# Substitutions in a nanobody against a Geoalkalibacter HPt domain-containing protein

Target, an HPt domain-containing protein from Geoalkalibacter: MIDLKGALAALEGDRELLQDCLVLLMEDLPLRFEEMRACLAAADLNQVGRIAHTVKGSVAVVGAVSLKKAAIDLEAACEKGQVLEARERFADLWRQWEELCRFLNEENFI

Starting nanobody (VHH), numbered sequentially along the chain: EVQLLESGGGEVQPGGSLRLSCAASGFTVSTAYMSWYRQAPGKQREWVSTISRDGSTNYAESVKGRFTISRDNAKNTLYLQMSSLRAEDTAVYYCARITISRDGFEILIVVDVWGQGTLVTVKP

The predicted pose of the binder on its target:
């Protein structure tokens, strides 16, 4: 779950800028998640880790601390070559993103 | 071609006022996040103020209550009204357009256009 108060603080209270960033994330992240799913099915942990690194940077822009941590954990599992852990971390990351999207819709933030 | 052209800088006494202008071409200022930055001699460039697309404004703590950012959409021009000027306000002031970059799957907040700068000197 994103802390909306914390996310606003990360962008110095600029609500419109935060909304613009979130709209772009909602366009981009599903594509990254589908790409990671395909790479996990092929056991290409190097590519999963590279995509997770990019996701980490993008969610950090909006101050999504829990999502950032999940992306870090996925990246780490990929560096260690731990396929089962990587699958678990990816599922957790994707679930947290879906929860954020529902939260933003229910709050009419987007 | 996108361009930002500042004017209105000059020398002023402490406590004085100046209005900076930034004429924009190649885009409409109301469709963008527009900012002022400044750079004092020997220091890093620092953010001063931003006006967002919806017209809301934000200010650095050091200038709140003394500076006002605004725009005139008919003239496609950004302004910075500076009052109660102090010696520490001496700097080159830059007009800037802020954008959200999506390069390489990363979302970044960047200045994508800078003006040339206009010098403000507050005399001792």
């Amino acid at each position: 779950m994103i802390d909306l108060k914390g996310a606003l603080a990360a962008l110095e209270g600029d609500r419109e800028l935060l909304q613009d960033c979130l709209v772009l994330l909602m366009e981009d992240l599903p594509l990254r998640f589908e790409e990671m799913r395909a790479c996990l099915a092929a056991a290409d942990l190097n590519q999963v880790g590279r995509i997770a690194h990019t996701v980490k940077g993008s969610v950090a822009v909006v101050g999504a601390v829990s999502l950032k941590k999940a992306a870090i954990d996925l990246e780490a599992a990929c560096e260690k070559g731990q396929v089962l852990e990587a699958r678990e971390r990816f599922a957790d990351l994707w679930r947290q993103w879906e929860e954020l999207c529902r939260f933003l819709n229910e709050e009419n933030f987007i | 071609e996108v361009q930002l052209l500042e004017s209105g800088g000059g020398e002023v006494q402490p406590g004085g006022s100046l209005r900076l202008s930034c004429a924009a071409s190649g885009f409409t200022v109301s469709t963008a996040y527009m900012s002022w930055y400044r750079q004092a001699p020997g220091k890093q460039r620092e953010w001063v103020s931003t006006i967002s697309r919806d017209g809301s404004t934000n200010y650095a703590e050091s200038v709140k209550g003394r500076f006002t950012i605004s725009r005139d959409n008919a003239k496609n021009t950004l302004y910075l009204q500076m009052s109660s000027l102090r010696a520490e306000d001496t700097a080159v002031y830059y007009c800037a357009r802020i954008t959200i970059s999506r390069d390489g799957f990363e979302i970044l907040i960047v200045v994508d256009v800078w003006g040339q700068g206009t010098l403000v000197t507050v005399k001792p």

All structures and changes in binding described here come from computation, not from measurement.

## Step 1: I109S

Replacing isoleucine with serine at position 109, in the binder's CDR3, gives a poorer predicted binder. Neither sequence can be placed reliably on the target, so there are no contacts to explain the difference. The starting design remains the parent sequence, against which the next substitution is judged.

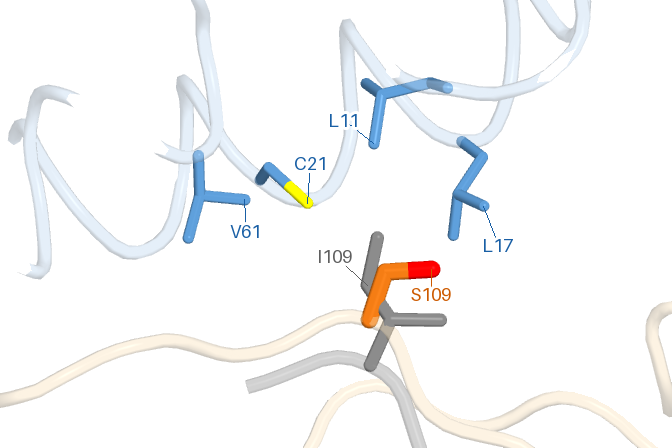
I109S is shown with target L11, L17, C21 and V61, with the old side chain in gray, the new one in orange and target residues in blue. Each close-up shows one of several predicted models, with close polar atoms joined by dashes; a bond that most other predictions lack is treated as absent in the text.

## Step 2: F105Q

F105Q, also in CDR3, comes out ahead in the prediction. With phenylalanine the binder has no well-defined position on the target. With glutamine it has one, and Q105 rests against target R32. A polar amide may suit this charged neighbor better than a hydrophobic ring does, although there are no old contacts to compare. F105Q joins the parent sequence.

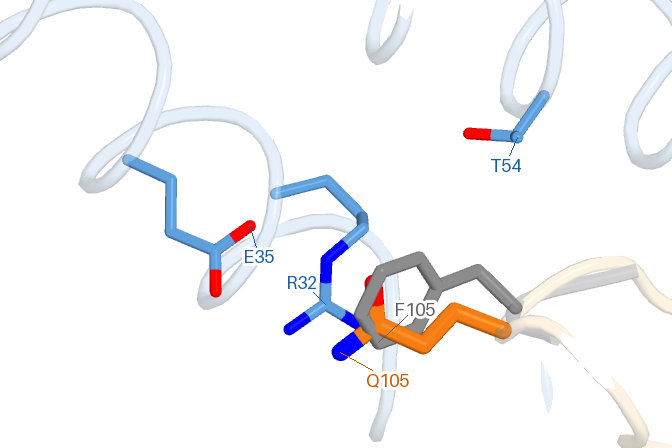
F105Q is shown with target R32, E35 and T54.

## Step 3: S52H

In CDR2, S52H is predicted to destabilize the complex greatly. Binder S52 forms a hydrogen bond with target D14, a natural pairing of a hydroxyl donor and a carboxylate acceptor. With histidine, the placement of the whole binder becomes uncertain, perhaps because the ring cannot reproduce the geometry of that bond. Serine stays.

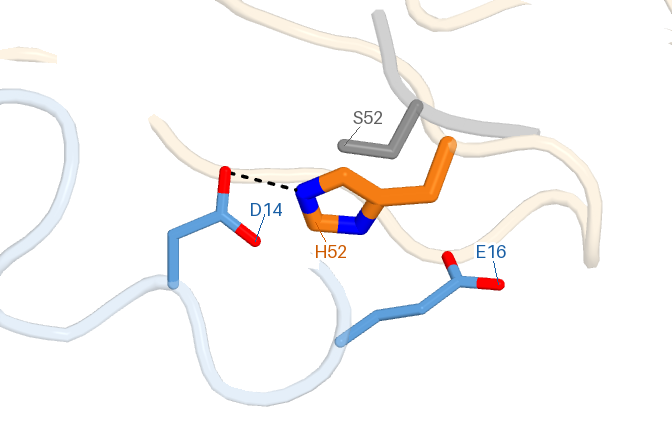
S52H is shown with target D14 and E16.

## Step 4: S52I

Predicted affinity is far lower with S52I. The isoleucine side chain has no donor to take over serine's hydrogen bond to target D14, and again no dependable binding arrangement emerges. A branched hydrocarbon is probably a poor neighbor for this acidic residue. The parent sequence is unchanged.

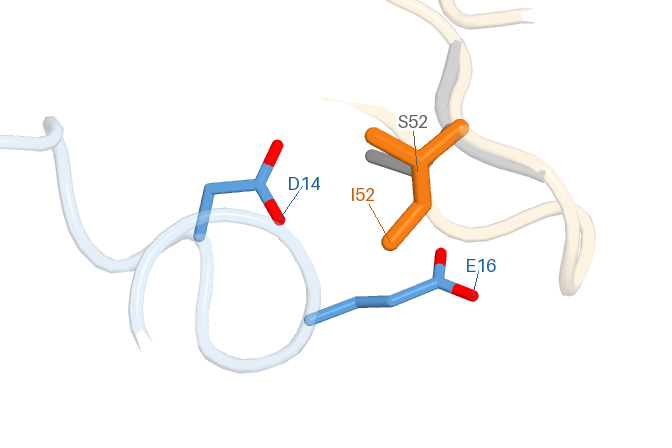
S52I is laid onto the parent's pose, with target D14 and E16.

## Step 5: N58K

The CDR2 substitution N58K is expected to reduce affinity. Binder N58 only grazes target E12, G13 and D14, which lie in a loop. Lysine might seem a good match for the acids there, but it settles against G13 and forms no salt bridge in the model. Placing an opposite charge nearby does not guarantee an ion pair. Asparagine is retained.

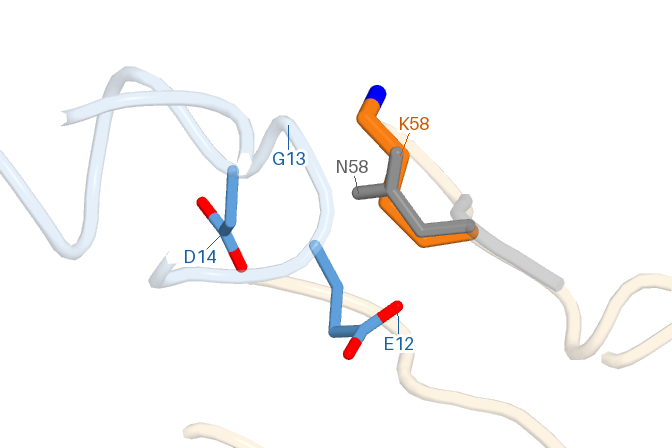
N58K is shown with target E12, G13 and D14.

## Step 6: S52R

S52R comes out far behind the parent sequence in the prediction. Arginine could in principle pair with target D14, the hydrogen-bond partner of binder S52, yet the complex loses its defined arrangement. The likely lesson is that the position of the donor matters here, and a long charged side chain cannot stand in for serine's short hydroxyl. The substitution is dropped.

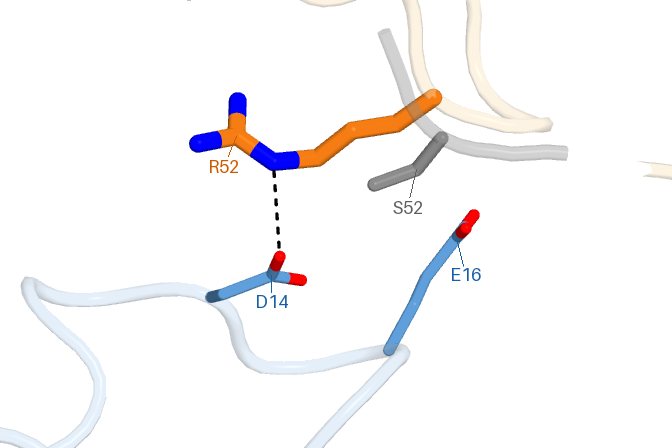
S52R is shown with target D14 and E16.

## Step 7: L108S

L108S, in CDR3, is predicted to stabilize the complex. Leucine and serine alike make only marginal contact with target V61, so the local contacts do not explain the gain. Elsewhere, binder N58 now lies against target E12. The effect may be indirect, with a polar residue at this little-used position allowing the binder to sit slightly differently. L108S is carried forward alongside F105Q.

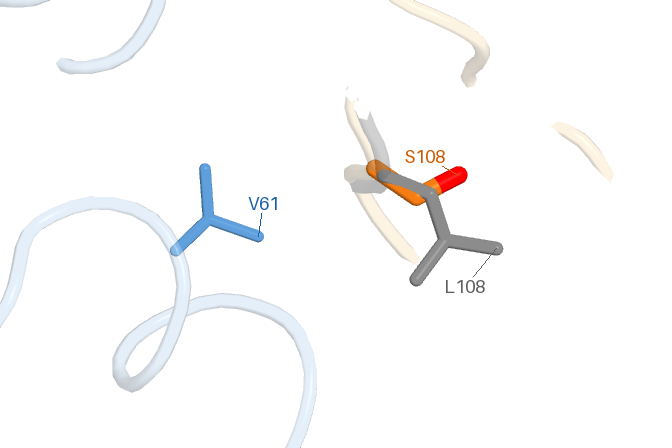
L108S is shown with target V61.

## Step 8: N58G

With N58G, the nanobody is a poorer predicted binder. Asparagine's packing against target E12 dwindles to a glancing contact with glycine. Binder Y33 also loses its hydrogen bonds to the backbone of target E16 and L17, while binder I107 gains contact with target D28. Removing this side chain seems to shift the interface well beyond CDR2, and the new contact does not appear to compensate. The parent sequence keeps N58.

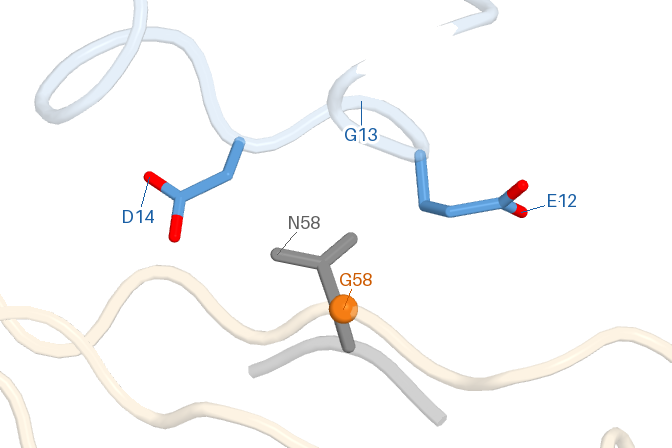
N58G is shown with target E12, G13 and D14.

## Step 9: Y33T

In CDR1, Y33T lowers predicted affinity. The tyrosine lies against target E16 and L17, hydrogen bonds to their backbone and also bonds to target D20. The much shorter threonine gives all this up for a hydrogen bond to target D14.

Binder R53 also rearranges, trading a hydrogen bond from its own backbone to target E16 for one to the backbone of E16, and binder I107 stops packing against target S58. Keeping a hydroxyl is apparently not enough without the reach and surface of the ring, and Y33 stays.

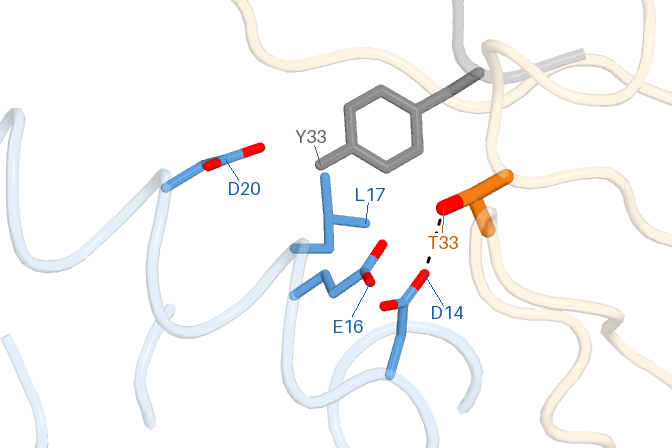
Y33T is shown with target D14, E16, L17 and D20.

## Step 10: I107N

The CDR3 substitution I107N is expected to reduce affinity sharply. Binder I107 nestles against the target's helical residues L24, L25 and S58, and its backbone hydrogen bonds to S58. Asparagine is similar in size but polar, and with it the binder has no reliable placement. The target's leucines probably need a nonpolar partner. The parent sequence is unchanged.

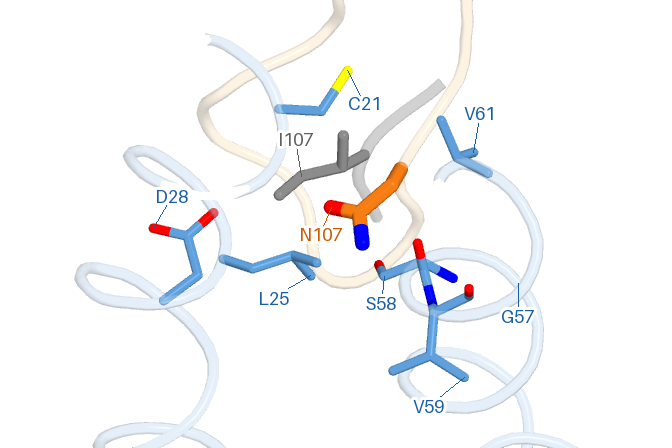
I107N is laid onto the parent's pose, with target C21, L25, D28, G57, S58, V59 and V61.

## Step 11: I107A

I107A makes a much poorer predicted binder. Alanine is nonpolar, but its methyl group offers little of the surface that isoleucine presents to target L24, L25 and S58, and the model no longer settles on a clear complex. Together with the asparagine result, this suggests that the site needs both hydrophobicity and bulk. Isoleucine is retained.

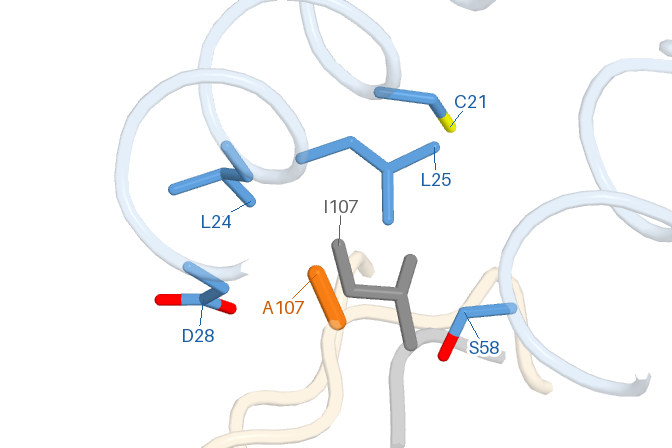
I107A is shown with target C21, L24, L25, D28 and S58.

## Step 12: R102A

R102A, in CDR3, is predicted to destabilize the complex severely. The arginine lies along target L24 and forms salt bridges with target E27 and D28, whereas alanine keeps no consistent contact with the target. Arginine's hydrocarbon stem and charged tip seem well matched to a helix that carries a leucine beside acidic residues. R102 stays in the parent sequence.

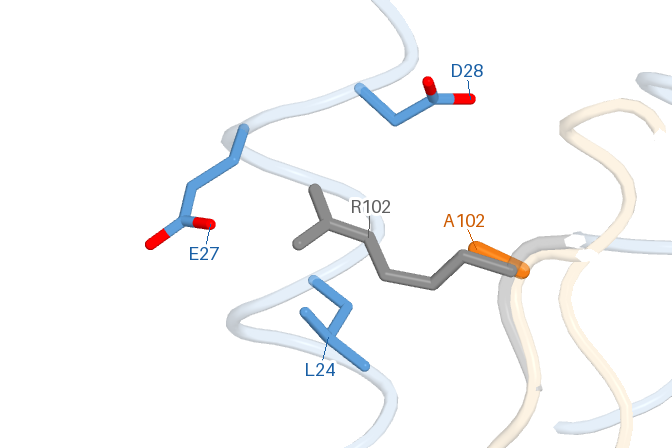
R102A is shown with target L24, E27 and D28.

## Step 13: E106Y

Predicted affinity is much lower for E106Y, also in CDR3. Glutamate sits against target T54 and G57, while tyrosine keeps only the G57 contact. Its neighbors in the binder suffer too: Q105 loses its packing with target R32, and I107 its packing with target S58. The bulky ring may push this stretch of CDR3 out of place. The substitution is not kept.

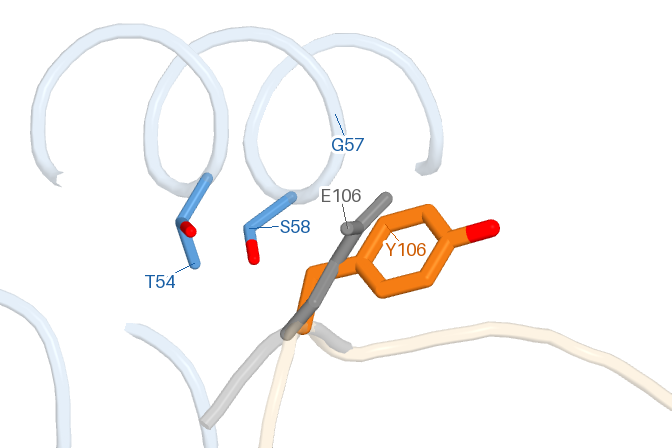
E106Y is shown with target T54, G57 and S58.

## Step 14: S108R

S108R, in CDR3, is expected to enhance affinity. Like serine, arginine only brushes target V61, so the contacts leave the result unexplained. A long-range attraction to the generally acidic target is possible, but no new salt bridge appears. R108 replaces S108 in the parent sequence.

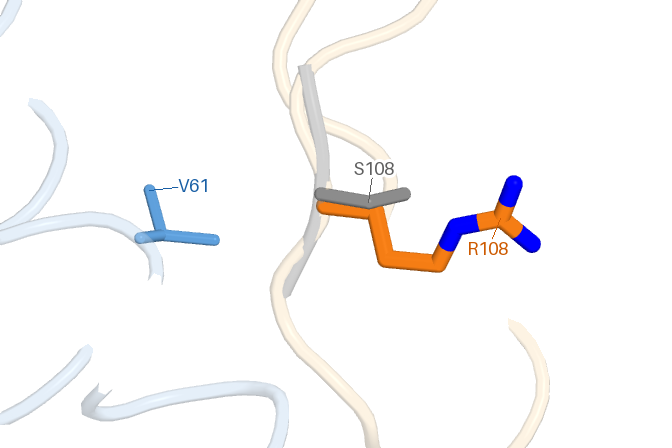
S108R is shown with target V61.

## Step 15: R53F

In CDR2, R53F falls far behind in the prediction. Binder R53 forms salt bridges with target E16 and D20, packs against E16 and hydrogen bonds to it through its own backbone. With phenylalanine, the binder's position is no longer well defined. An uncharged ring cannot make those ion pairs, which probably anchor CDR2 to this acidic helix. Arginine is retained.

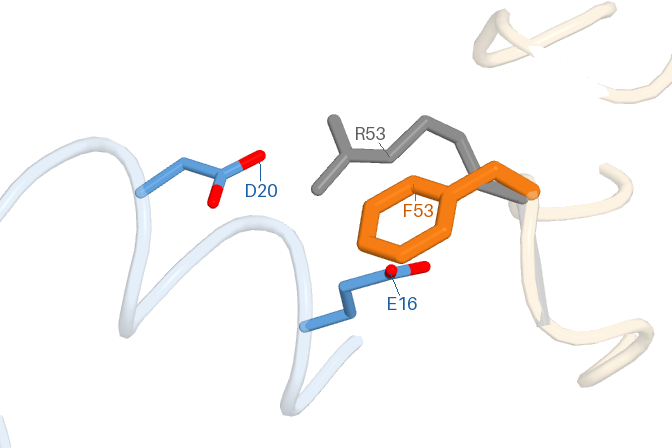
R53F is laid onto the parent's pose, with target E16 and D20.

## Step 16: S52Y

S52Y yields a poorer predicted binder. Tyrosine leans against target D14 without making serine's hydrogen bond, and binder Y33 loses its bond to the backbone of target E16. The penalty is milder than those of histidine, isoleucine and arginine, although they were tried in an earlier parent sequence. Size alone therefore seems a weak explanation, and the loss of a well-placed hydroxyl fits all the variants better. S52 stays.

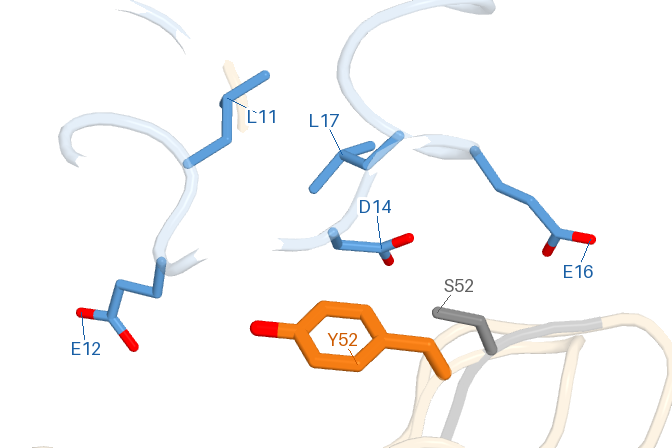
S52Y is shown with target L11, E12, D14, E16 and L17.

## The best design

The best of the series is the parent sequence from step 14, which differs from the start by F105Q and L108R. Its predicted affinity is far higher than that of the starting design, and its interface is modelled with confidence.

Final sequence: EVQLLESGGGEVQPGGSLRLSCAASGFTVSTAYMSWYRQAPGKQREWVSTISRDGSTNYAESVKGRFTISRDNAKNTLYLQMSSLRAEDTAVYYCARITISRDGQEIRIVVDVWGQGTLVTVKP

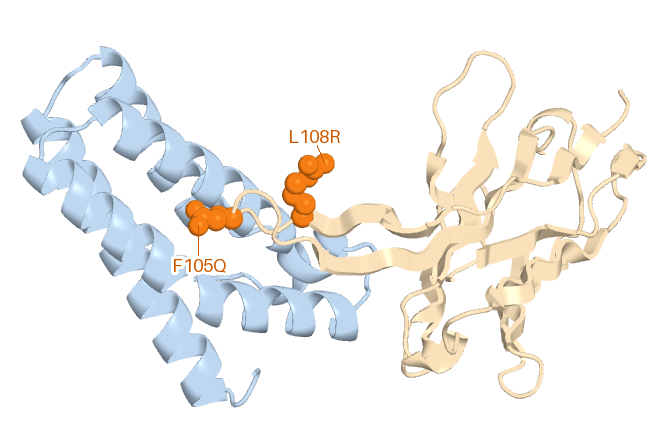
The whole final complex is shown with the target in pale blue, the binder in pale orange and the side chains that differ from the start as orange spheres.

## What this target wants from a binder

Along the target's acidic residues, the predictions favor well-placed hydrogen-bond donors and positive charges. Binder S52 offers a short hydroxyl to target D14, binder Y33 reaches target E16, L17 and D20, and binder R53 pairs with target E16 and D20. Farther along the helix, binder R102 pairs with target E27 and D28.

On the target's nonpolar surface, they favor bulky aliphatic side chains from CDR3. Binder I107 covers target L24, L25 and S58. In the final model, binder I109 lies against target L17, C21 and V61, which may explain why serine fares worse there. Binder I100 contacts target L17, D20, C21 and L24, while binder W47 and D54 meet target E12 and E16 respectively, but no substitution tests these positions.

Around these anchors, the predictions prefer glutamine to phenylalanine at binder position 105, glutamate to tyrosine at 106, and asparagine to lysine or glycine at 58. At 108, which hardly meets the target, arginine ranks above serine and serine above leucine. They disfavor replacing S52, shortening Y33, removing the arginine at 53 or 102, and putting a small or polar side chain in place of I107.